# Exploring a minibinder for a discoidin domain-containing protein

The target is a discoidin domain-containing protein from *Bacteroides thetaiotaomicron*, possibly just one domain of it: MKHSPPGNYLLPVSLGGLSGQGDASINIDKETVANYFVIKQGGPINRDHWTVTANTEEKTGEVSAAYPHNGQTISLIDGEINTFWHSKWQGGEVAPPYEIILDMGKENSVSQLGLIARQNALTSMNLEIYAGDDGETWNLIGKYFFDGSIKTEQMVPVKACDARWIRIYIPTLGSGSSVGHLAEIYVYGTDK

The starting design is a 64-residue minibinder: QLFYSKNGIYTEEEVRENMTQILKAAGVTDTKKIKSIVDRFVKKAEEDKGKQEFYDILQQVLNE

Backbone model:
């Protein structure tokens, strides 16, 4: 026997008028939206004094006579689009998370990054971009889906800030990708 | 078609591209879902005529 409570209670109405896409679980913070819709300032910051490290790199498996450091993290700042950093793959592919830490040698004003994919292969990467002053503590300044099929420079918006250190954190890869690689990192803003 | 917000003035192409990237950065992988959300955002932003921030319009779309 169906039992109705006393006291004029209506049964819940189906909320079929809520988003047909079931989208309320999608979490987007206000700063991410703002980063894509602000006027960006500045040009590429000089890279002469940069150092770069990663938590994984392929030290020897991509090396060639033409590119004796290929695969190594230094390829990210060598000015050669045909070289790339690659996550370690000899002896077994290293899975994300990947971490690239860039020390610009001094504080600069930062407004966006420019990233160039490896030219002859495809990896898509989910990026989190952090800024820091000491290479150990970090503030999140942007999130970006890096589409490895795009071979021209991809501009990555970030929250404008002053920073010496940039951390590119890659917790996960796009569908169908299993390794990390990247050809060039640029930072846009103002030399200080 | 220009879109006006407290953040500035944007073309429809810029709005669509930026909103698509925002959704991808948030982990949405279903392209049909992305297109649906972006289409609804663009319509609502056009109707809003710059009275709300794009973040607020997006939250309304996500909660429809």
């Amino acid at each position: 026997m169906k039992h109705s409570p006393p006291g004029n209670y209506l049964l819940p109405v189906s909320l079929g008028g809520l988003s047909g896409q079931g989208d309320a679980s999608i979490n987007i913070d206000k700063e991410t939206v703002a980063n894509y819709f602000v006027i960006k300032q500045g040009g590429p910051i000089n890279r002469d004094h940069w150092t770069v490290t990663a938590n994984t790199e392929e030290k020897t498996g991509e090396v060639s006579a033409a590119y004796p450091h290929n695969g190594q993290t230094i390829s990210l700042i060598d000015g050669e689009i045909n070289t790339f950093w690659h996550s370690k793959w000899q002896g077994g592919e290293v899975a994300p998370p990947y971490e690239i830490i860039l020390d610009m040698g001094k504080e600069n004003s930062v407004s966006q990054l420019g990233l160039i994919a490896r030219q002859n292969a495809l990896t898509s990467m989910n990026l989190e971009i952090y800024a820091g002053d000491d290479g150990e503590t970090w503030n999140l300044i942007g999130k970006y889906f890096f589409d490895g099929s795009i071979k021209t420079e991809q501009m990555v918006p970030v929250k404008a800030c002053d920073a010496r250190w940039i951390r590119i954190y890659i917790p996960t890869l796009g569908s169908g990708s299993s390794v990390g690689h990247l050809a060039e990192i640029y930072v846009y803003g103002t030399d200080k | 078609q220009l879109f006006y917000s407290k953040n500035g003035i944007y073309t429809e192409e810029e709005v669509r591209e930026n909103m698509t990237q925002i959704l991808k950065a948030a982990g949405v992988t279903d392209t049909k879902k992305i297109k649906s959300i972006v289409d609804r955002f663009v319509k609502k932003a056009e109707e809003d005529k710059g009275k709300q921030e794009f973040y607020d319009i997006l939250q309304q779309v996500l909660n429809e």

The target site runs from D23 to I39 and includes a separate stretch, K143 to D147. It offers hydrophobic side chains (I26, I28, V33), aromatic rings (Y36, F37, Y144, F145) and charges such as D23 and D147. The binder faces it with three helices and a pair of strands.

All structures and binding effects here are model predictions, and experiments might show something different. Each design is made from, and compared with, the best so far, called the template.

## K33→I/R40→S

In the binder's second helix, K33 grazes the target's Q21, D23 and I26, while R40 forms a salt bridge with D23. What happens when isoleucine and serine take their places?

Predicted binding is weaker, and the binder can no longer be placed reliably. Losing positive charge near an aspartate may matter, but the two replacements cannot be judged separately.

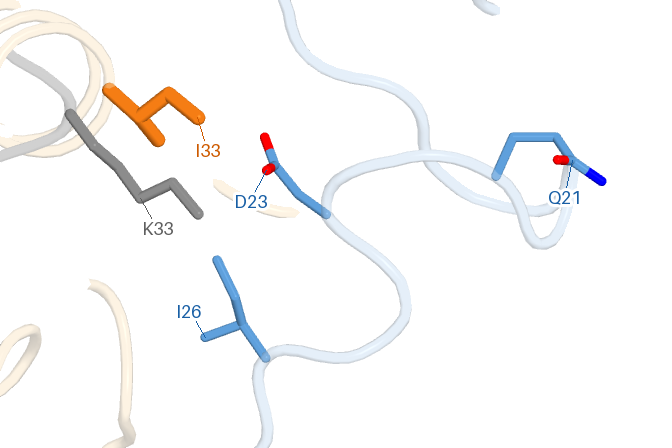
K33→I beside target Q21, D23 and I26, with the old side chain gray, the new one orange and target residues blue. Here and below, any dashes link polar atoms that lie close in one sampled model; the discussion ignores those that don't recur across predictions.

## K33→R

Arginine keeps the charge of binder K33 and reaches farther. How does it compare with the lysine's light touch?

Predicted affinity is about the same, so the template stays. R33 forms a salt bridge with target D23, hydrogen-bonds to the G22 backbone and rests on I26. However, binder A25 leaves target K143 and Y144, which may cancel the gain.

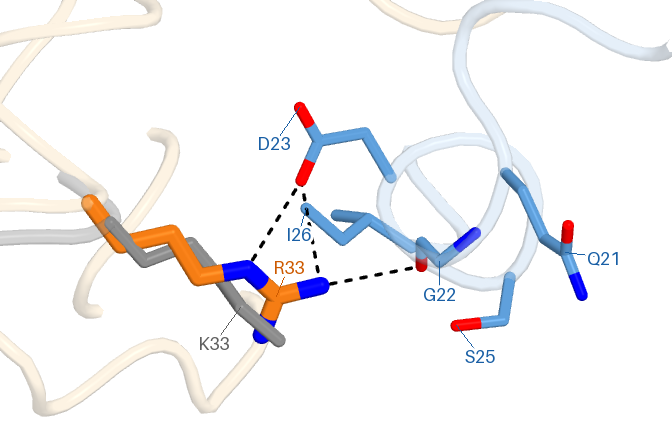
K33→R with target Q21, G22, D23, S25 and I26.

## V28→D/R40→N

The binder's loop residue V28 lies against target I26, and R40 pairs with target D23. How do aspartate and asparagine fare here?

This design is expected to be a weaker binder, and its position on the target is uncertain. An acid beside isoleucine is plausibly a poor match, though the lost arginine could also contribute.

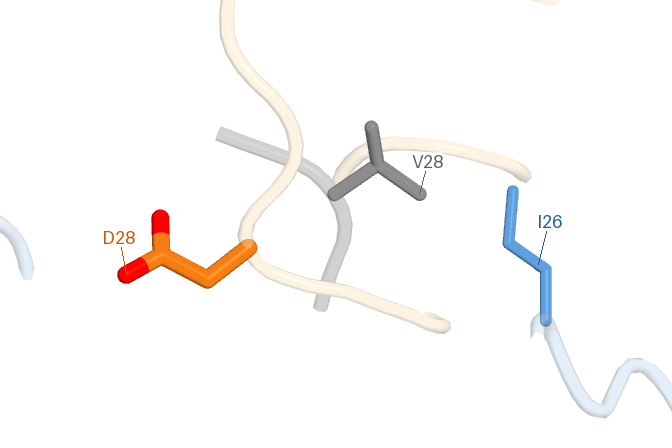
V28→D near target I26, with the variant laid onto the template's pose.

## N18→F

On the binder's first helix, N18 touches target Y36 and F37 and hydrogen-bonds to the Y36 backbone. What does a ring do among these rings?

The modelled interaction gets weaker, with no dependable arrangement of the complex. Phenylalanine cannot make that hydrogen bond and may be too bulky.

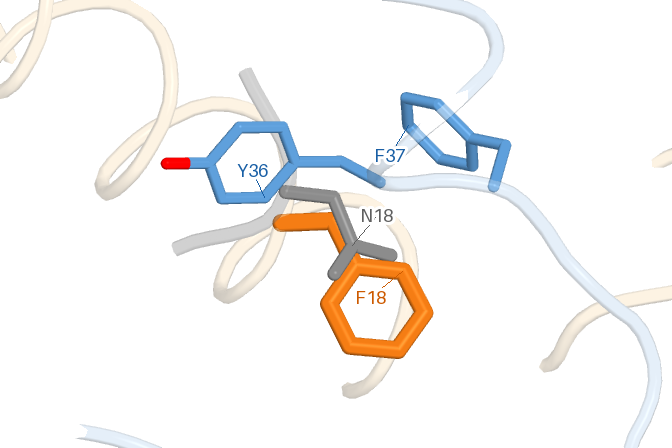
N18→F with target Y36 and F37.

## N7→S

Binder N7 sits in a loop and only skims target F37. Does a shorter polar side chain make a difference?

Predicted binding hardly changes, and N7 stays. S7 gains a hydrogen bond to the F37 backbone, which perhaps only replaces one made with water.

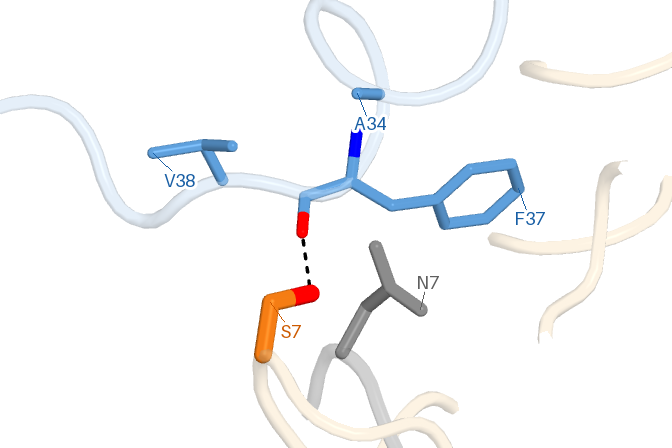
N7→S with target A34, F37 and V38.

## Y10→F

Y10, on the binder's second strand, leans on target F37 and hydrogen-bonds to its backbone. What follows from removing the hydroxyl?

Predicted affinity rises, and this design becomes the template. F10 still lies against F37, without the hydrogen bond. The ring probably supplies the useful contact, while the hydroxyl may not repay the cost of shedding water.

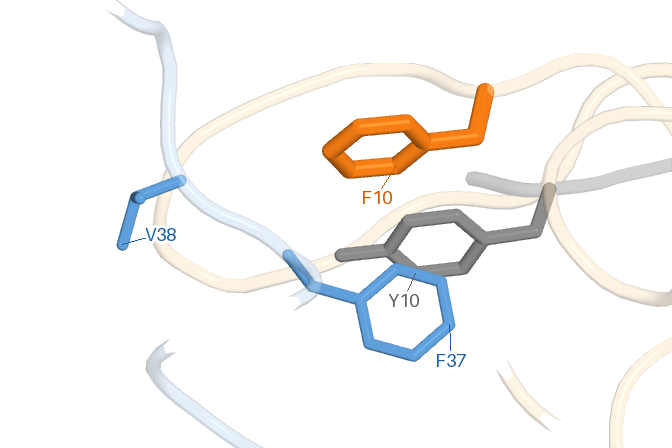
Y10→F with target F37 and V38.

## A26→W/F54→N

Binder A26, in the first helix, meets target I28, and F54, in the third, meets target F37. What if the small residue grows and the aromatic one turns polar?

The predicted effect is strongly negative, leaving no trustworthy bound structure. Tryptophan could crowd the interface and asparagine could weaken hydrophobic packing; either or both may be responsible.

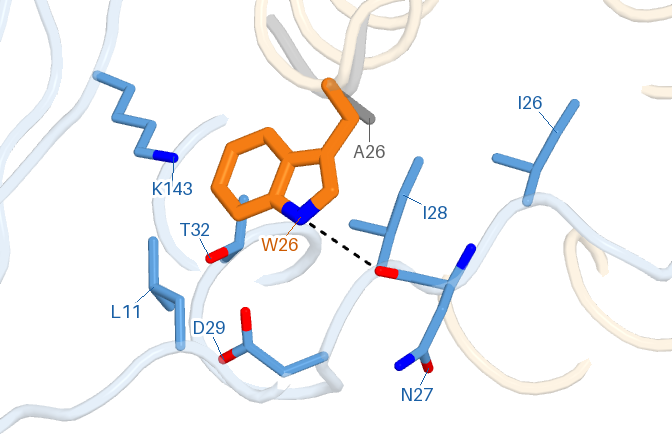
A26→W with target L11, I26, N27, I28, D29, T32 and K143.

## L58→H

L58, in the binder's third helix, presses against target I28. How does histidine serve in its place?

Predicted binding is weaker. H58 scarcely reaches I28, although binder L23 picks up contact with target I26. A flat, polar ring probably fits this hydrophobic spot less well than leucine.

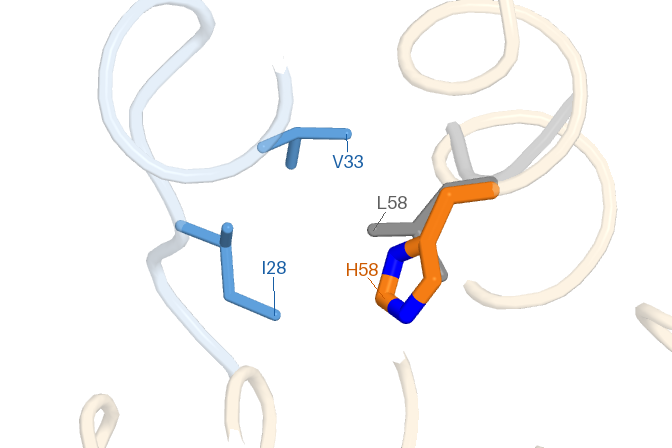
L58→H with target I28 and V33.

## Q21→L/I37→K

Binder Q21, in the first helix, contacts target Y36, Y144 and F145 and hydrogen-bonds to the F145 backbone. Binder I37, in the second, touches target D23. What comes of leucine near the rings and lysine near the acid?

Predicted affinity falls sharply, and the binding geometry is unresolved. Leucine cannot keep the glutamine's hydrogen bond, but this pair alone cannot show which replacement is costly.

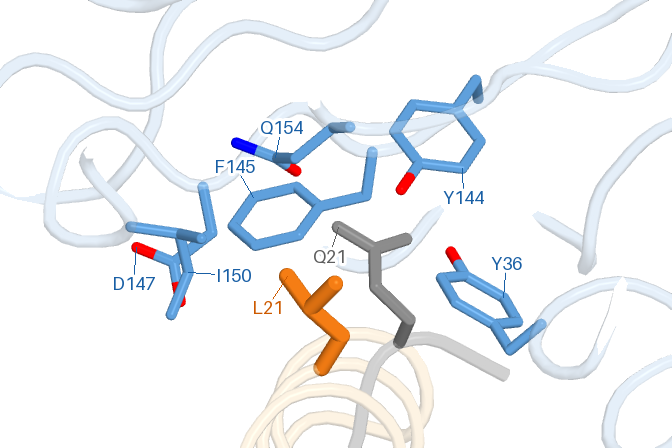
Q21→L with target Y36, Y144, F145, D147, I150 and Q154.

## S5→N/K24→R

S5, on the binder's first strand, brushes target F37, while K24, on its first helix, rests on target F145. How do somewhat larger relatives behave?

The modelled interaction gets stronger, and both replacements enter the template. R24 keeps F145 and adds a salt bridge with target D147. N5 remains a glancing contact, while binder N7 gains a hydrogen bond to the F37 backbone. Either replacement could account for the benefit.

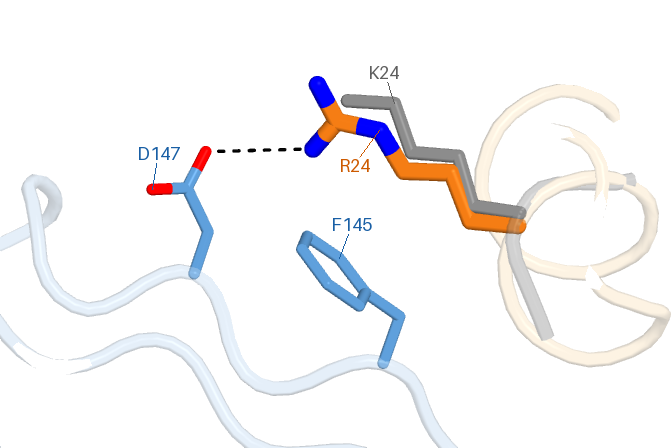
K24→R with target F145 and D147.

## A25→I

A25, in the binder's first helix, lies against target K143 and Y144. What does a larger, branched side chain do here?

This design is expected to be a much stronger binder and becomes the template. I25 keeps those contacts and also reaches target Y36, probably filling space that alanine leaves empty.

Elsewhere, binder N7 now meets target V38 and binder Y55 meets target I28, which binder A26 leaves. The salt bridges from binder R24 to target D147 and from binder E53 to target K30 disappear, so neither seems essential.

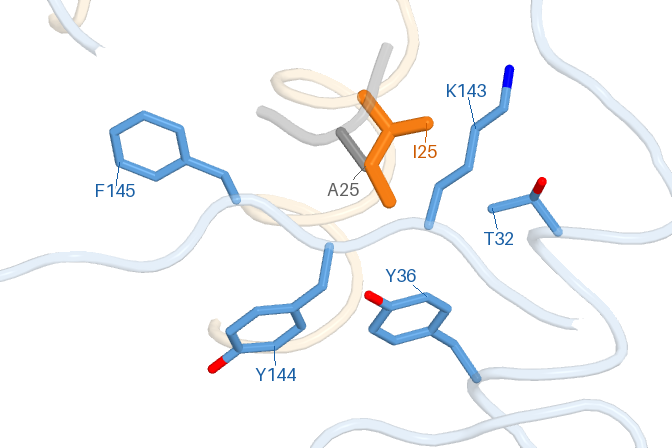
A25→I with target T32, Y36, K143, Y144 and F145.

## Q21→L

Binder Q21 still sits among target Y36, Y144 and F145, bonded to the F145 backbone. How does leucine fare alone, now with I25 nearby?

Predicted binding is far weaker. L21 touches target Y36, F145 and D147 but loses Y144 and the hydrogen bond. Binder I25 shifts from target K143 and Y144 to F145, and the return of the R24 salt bridge does not compensate. Glutamine's amide likely helps hold this helix in position.

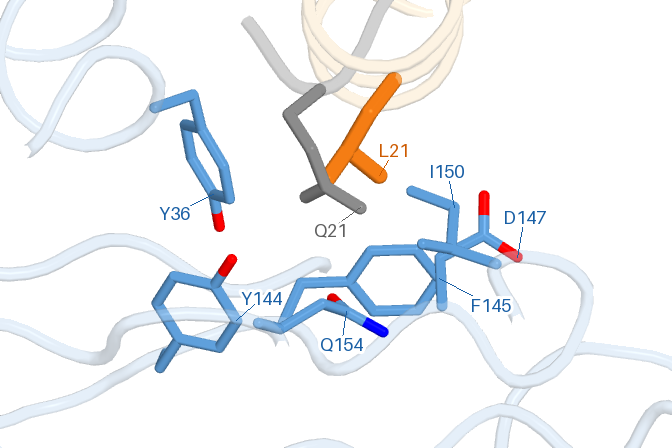
Q21→L with target Y36, Y144, F145, D147, I150 and Q154.

## Y55→Q/N63→W

In the binder's third helix, Y55 covers target I28, K30 and V33, and N63 grazes target A24. What if one position loses a ring and the other gains one?

The modelled interaction gets much weaker. Q55 keeps K30 and V33 but loses I28, and W63 merely brushes target L11. Binder L62 loses its backbone hydrogen bond with target A24, while binder I25 and I37 leave target Y36 and D23, respectively. The binder seems to sit less snugly, though neither replacement can be singled out.

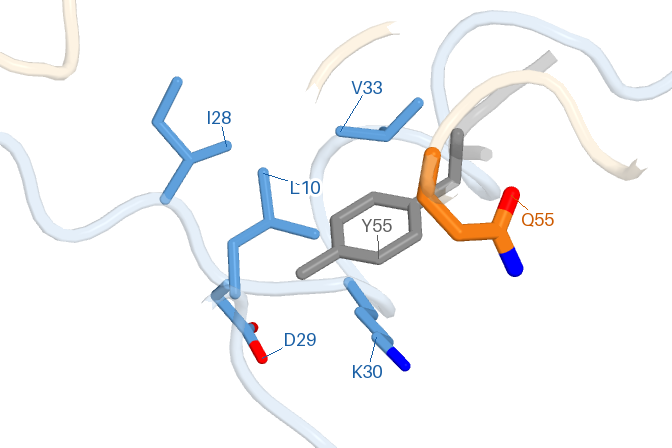
Y55→Q with target L10, I28, D29, K30 and V33.

## Q21→R

Binder Q21 uses its amide to bond to the target's F145 backbone. How does arginine, a longer hydrogen-bond donor, compare?

Predicted affinity falls steeply. R21 touches target Y36 and hydrogen-bonds to Y144, but the F145 bond is gone, and binder Y55 and L62 leave target I28. Together with leucine, this suggests that the position needs glutamine's particular reach and bonding geometry.

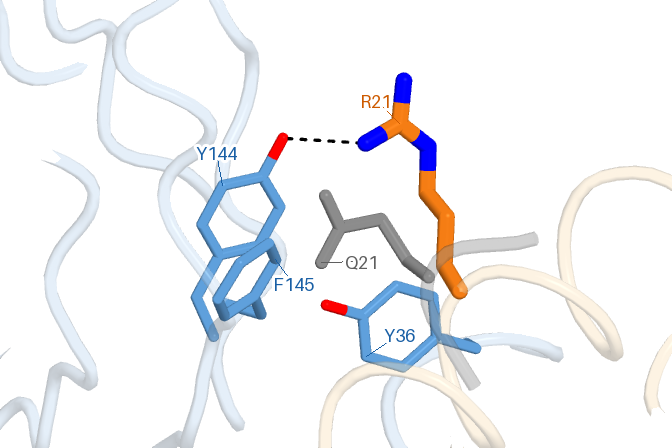
Q21→R with target Y36, Y144 and F145.

## N5→T

In the current template, binder N5 hydrogen-bonds to the target's F37 backbone. What does threonine change?

The predicted effect is roughly neutral, and N5 stays. T5 loses the bond and only skims F37, suggesting that this bond contributes little.

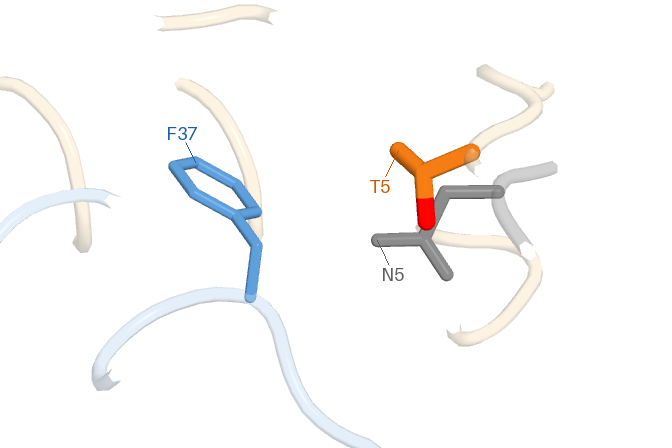
N5→T with target F37.

## R40→K

Binder R40 still forms its salt bridge with target D23. What happens with the shorter lysine?

Predicted binding holds about steady, and R40 is retained. K40 makes no lasting contact with the target, so the bridge appears dispensable. Positive charge may still help, but serine and asparagine appear here only alongside other replacements.

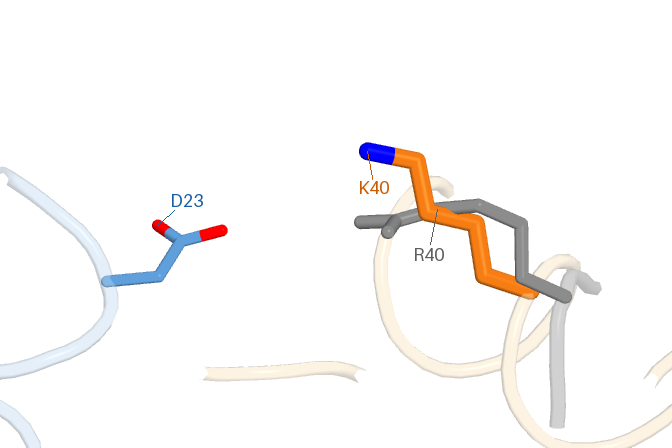
R40→K with target D23.

## The resulting binder

The best design carries S5→N/Y10→F/K24→R/A25→I. Its predicted binding is much stronger than the starting design's, and its interface is modelled with confidence.

Its sequence is: QLFYNKNGIFTEEEVRENMTQILRIAGVTDTKKIKSIVDRFVKKAEEDKGKQEFYDILQQVLNE

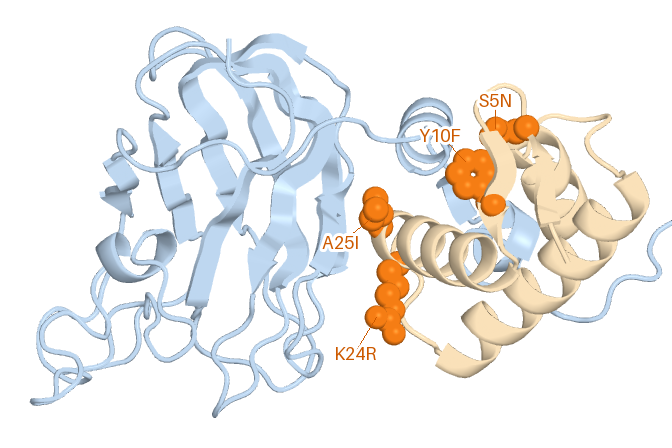
The whole final complex, with the target pale blue, the binder pale orange and side chains that differ from the start as orange spheres.

## What this target wants

The predictions favor close hydrophobic packing held by well-placed backbone hydrogen bonds. On the binder's first helix, they favor isoleucine at 25 against target Y36, K143 and Y144, glutamine at 21 for the F145 backbone, and asparagine at 18 for the Y36 backbone.

Phenylalanine at binder position 10 suits target F37, and leucine at 58 suits target I28. Binder I22, V28, F54, Y55 and L62 complete the packing, though their individual contributions are untested. Arginine at 24 is supported only together with asparagine at 5.

The predictions argue against leucine or arginine at binder position 21, phenylalanine at 18 and histidine at 58. Similar polar residues at 5 and 7, and either lysine or arginine at 33 and 40, make little predicted difference, so an extra hydrogen bond or salt bridge is not worth trading packing for.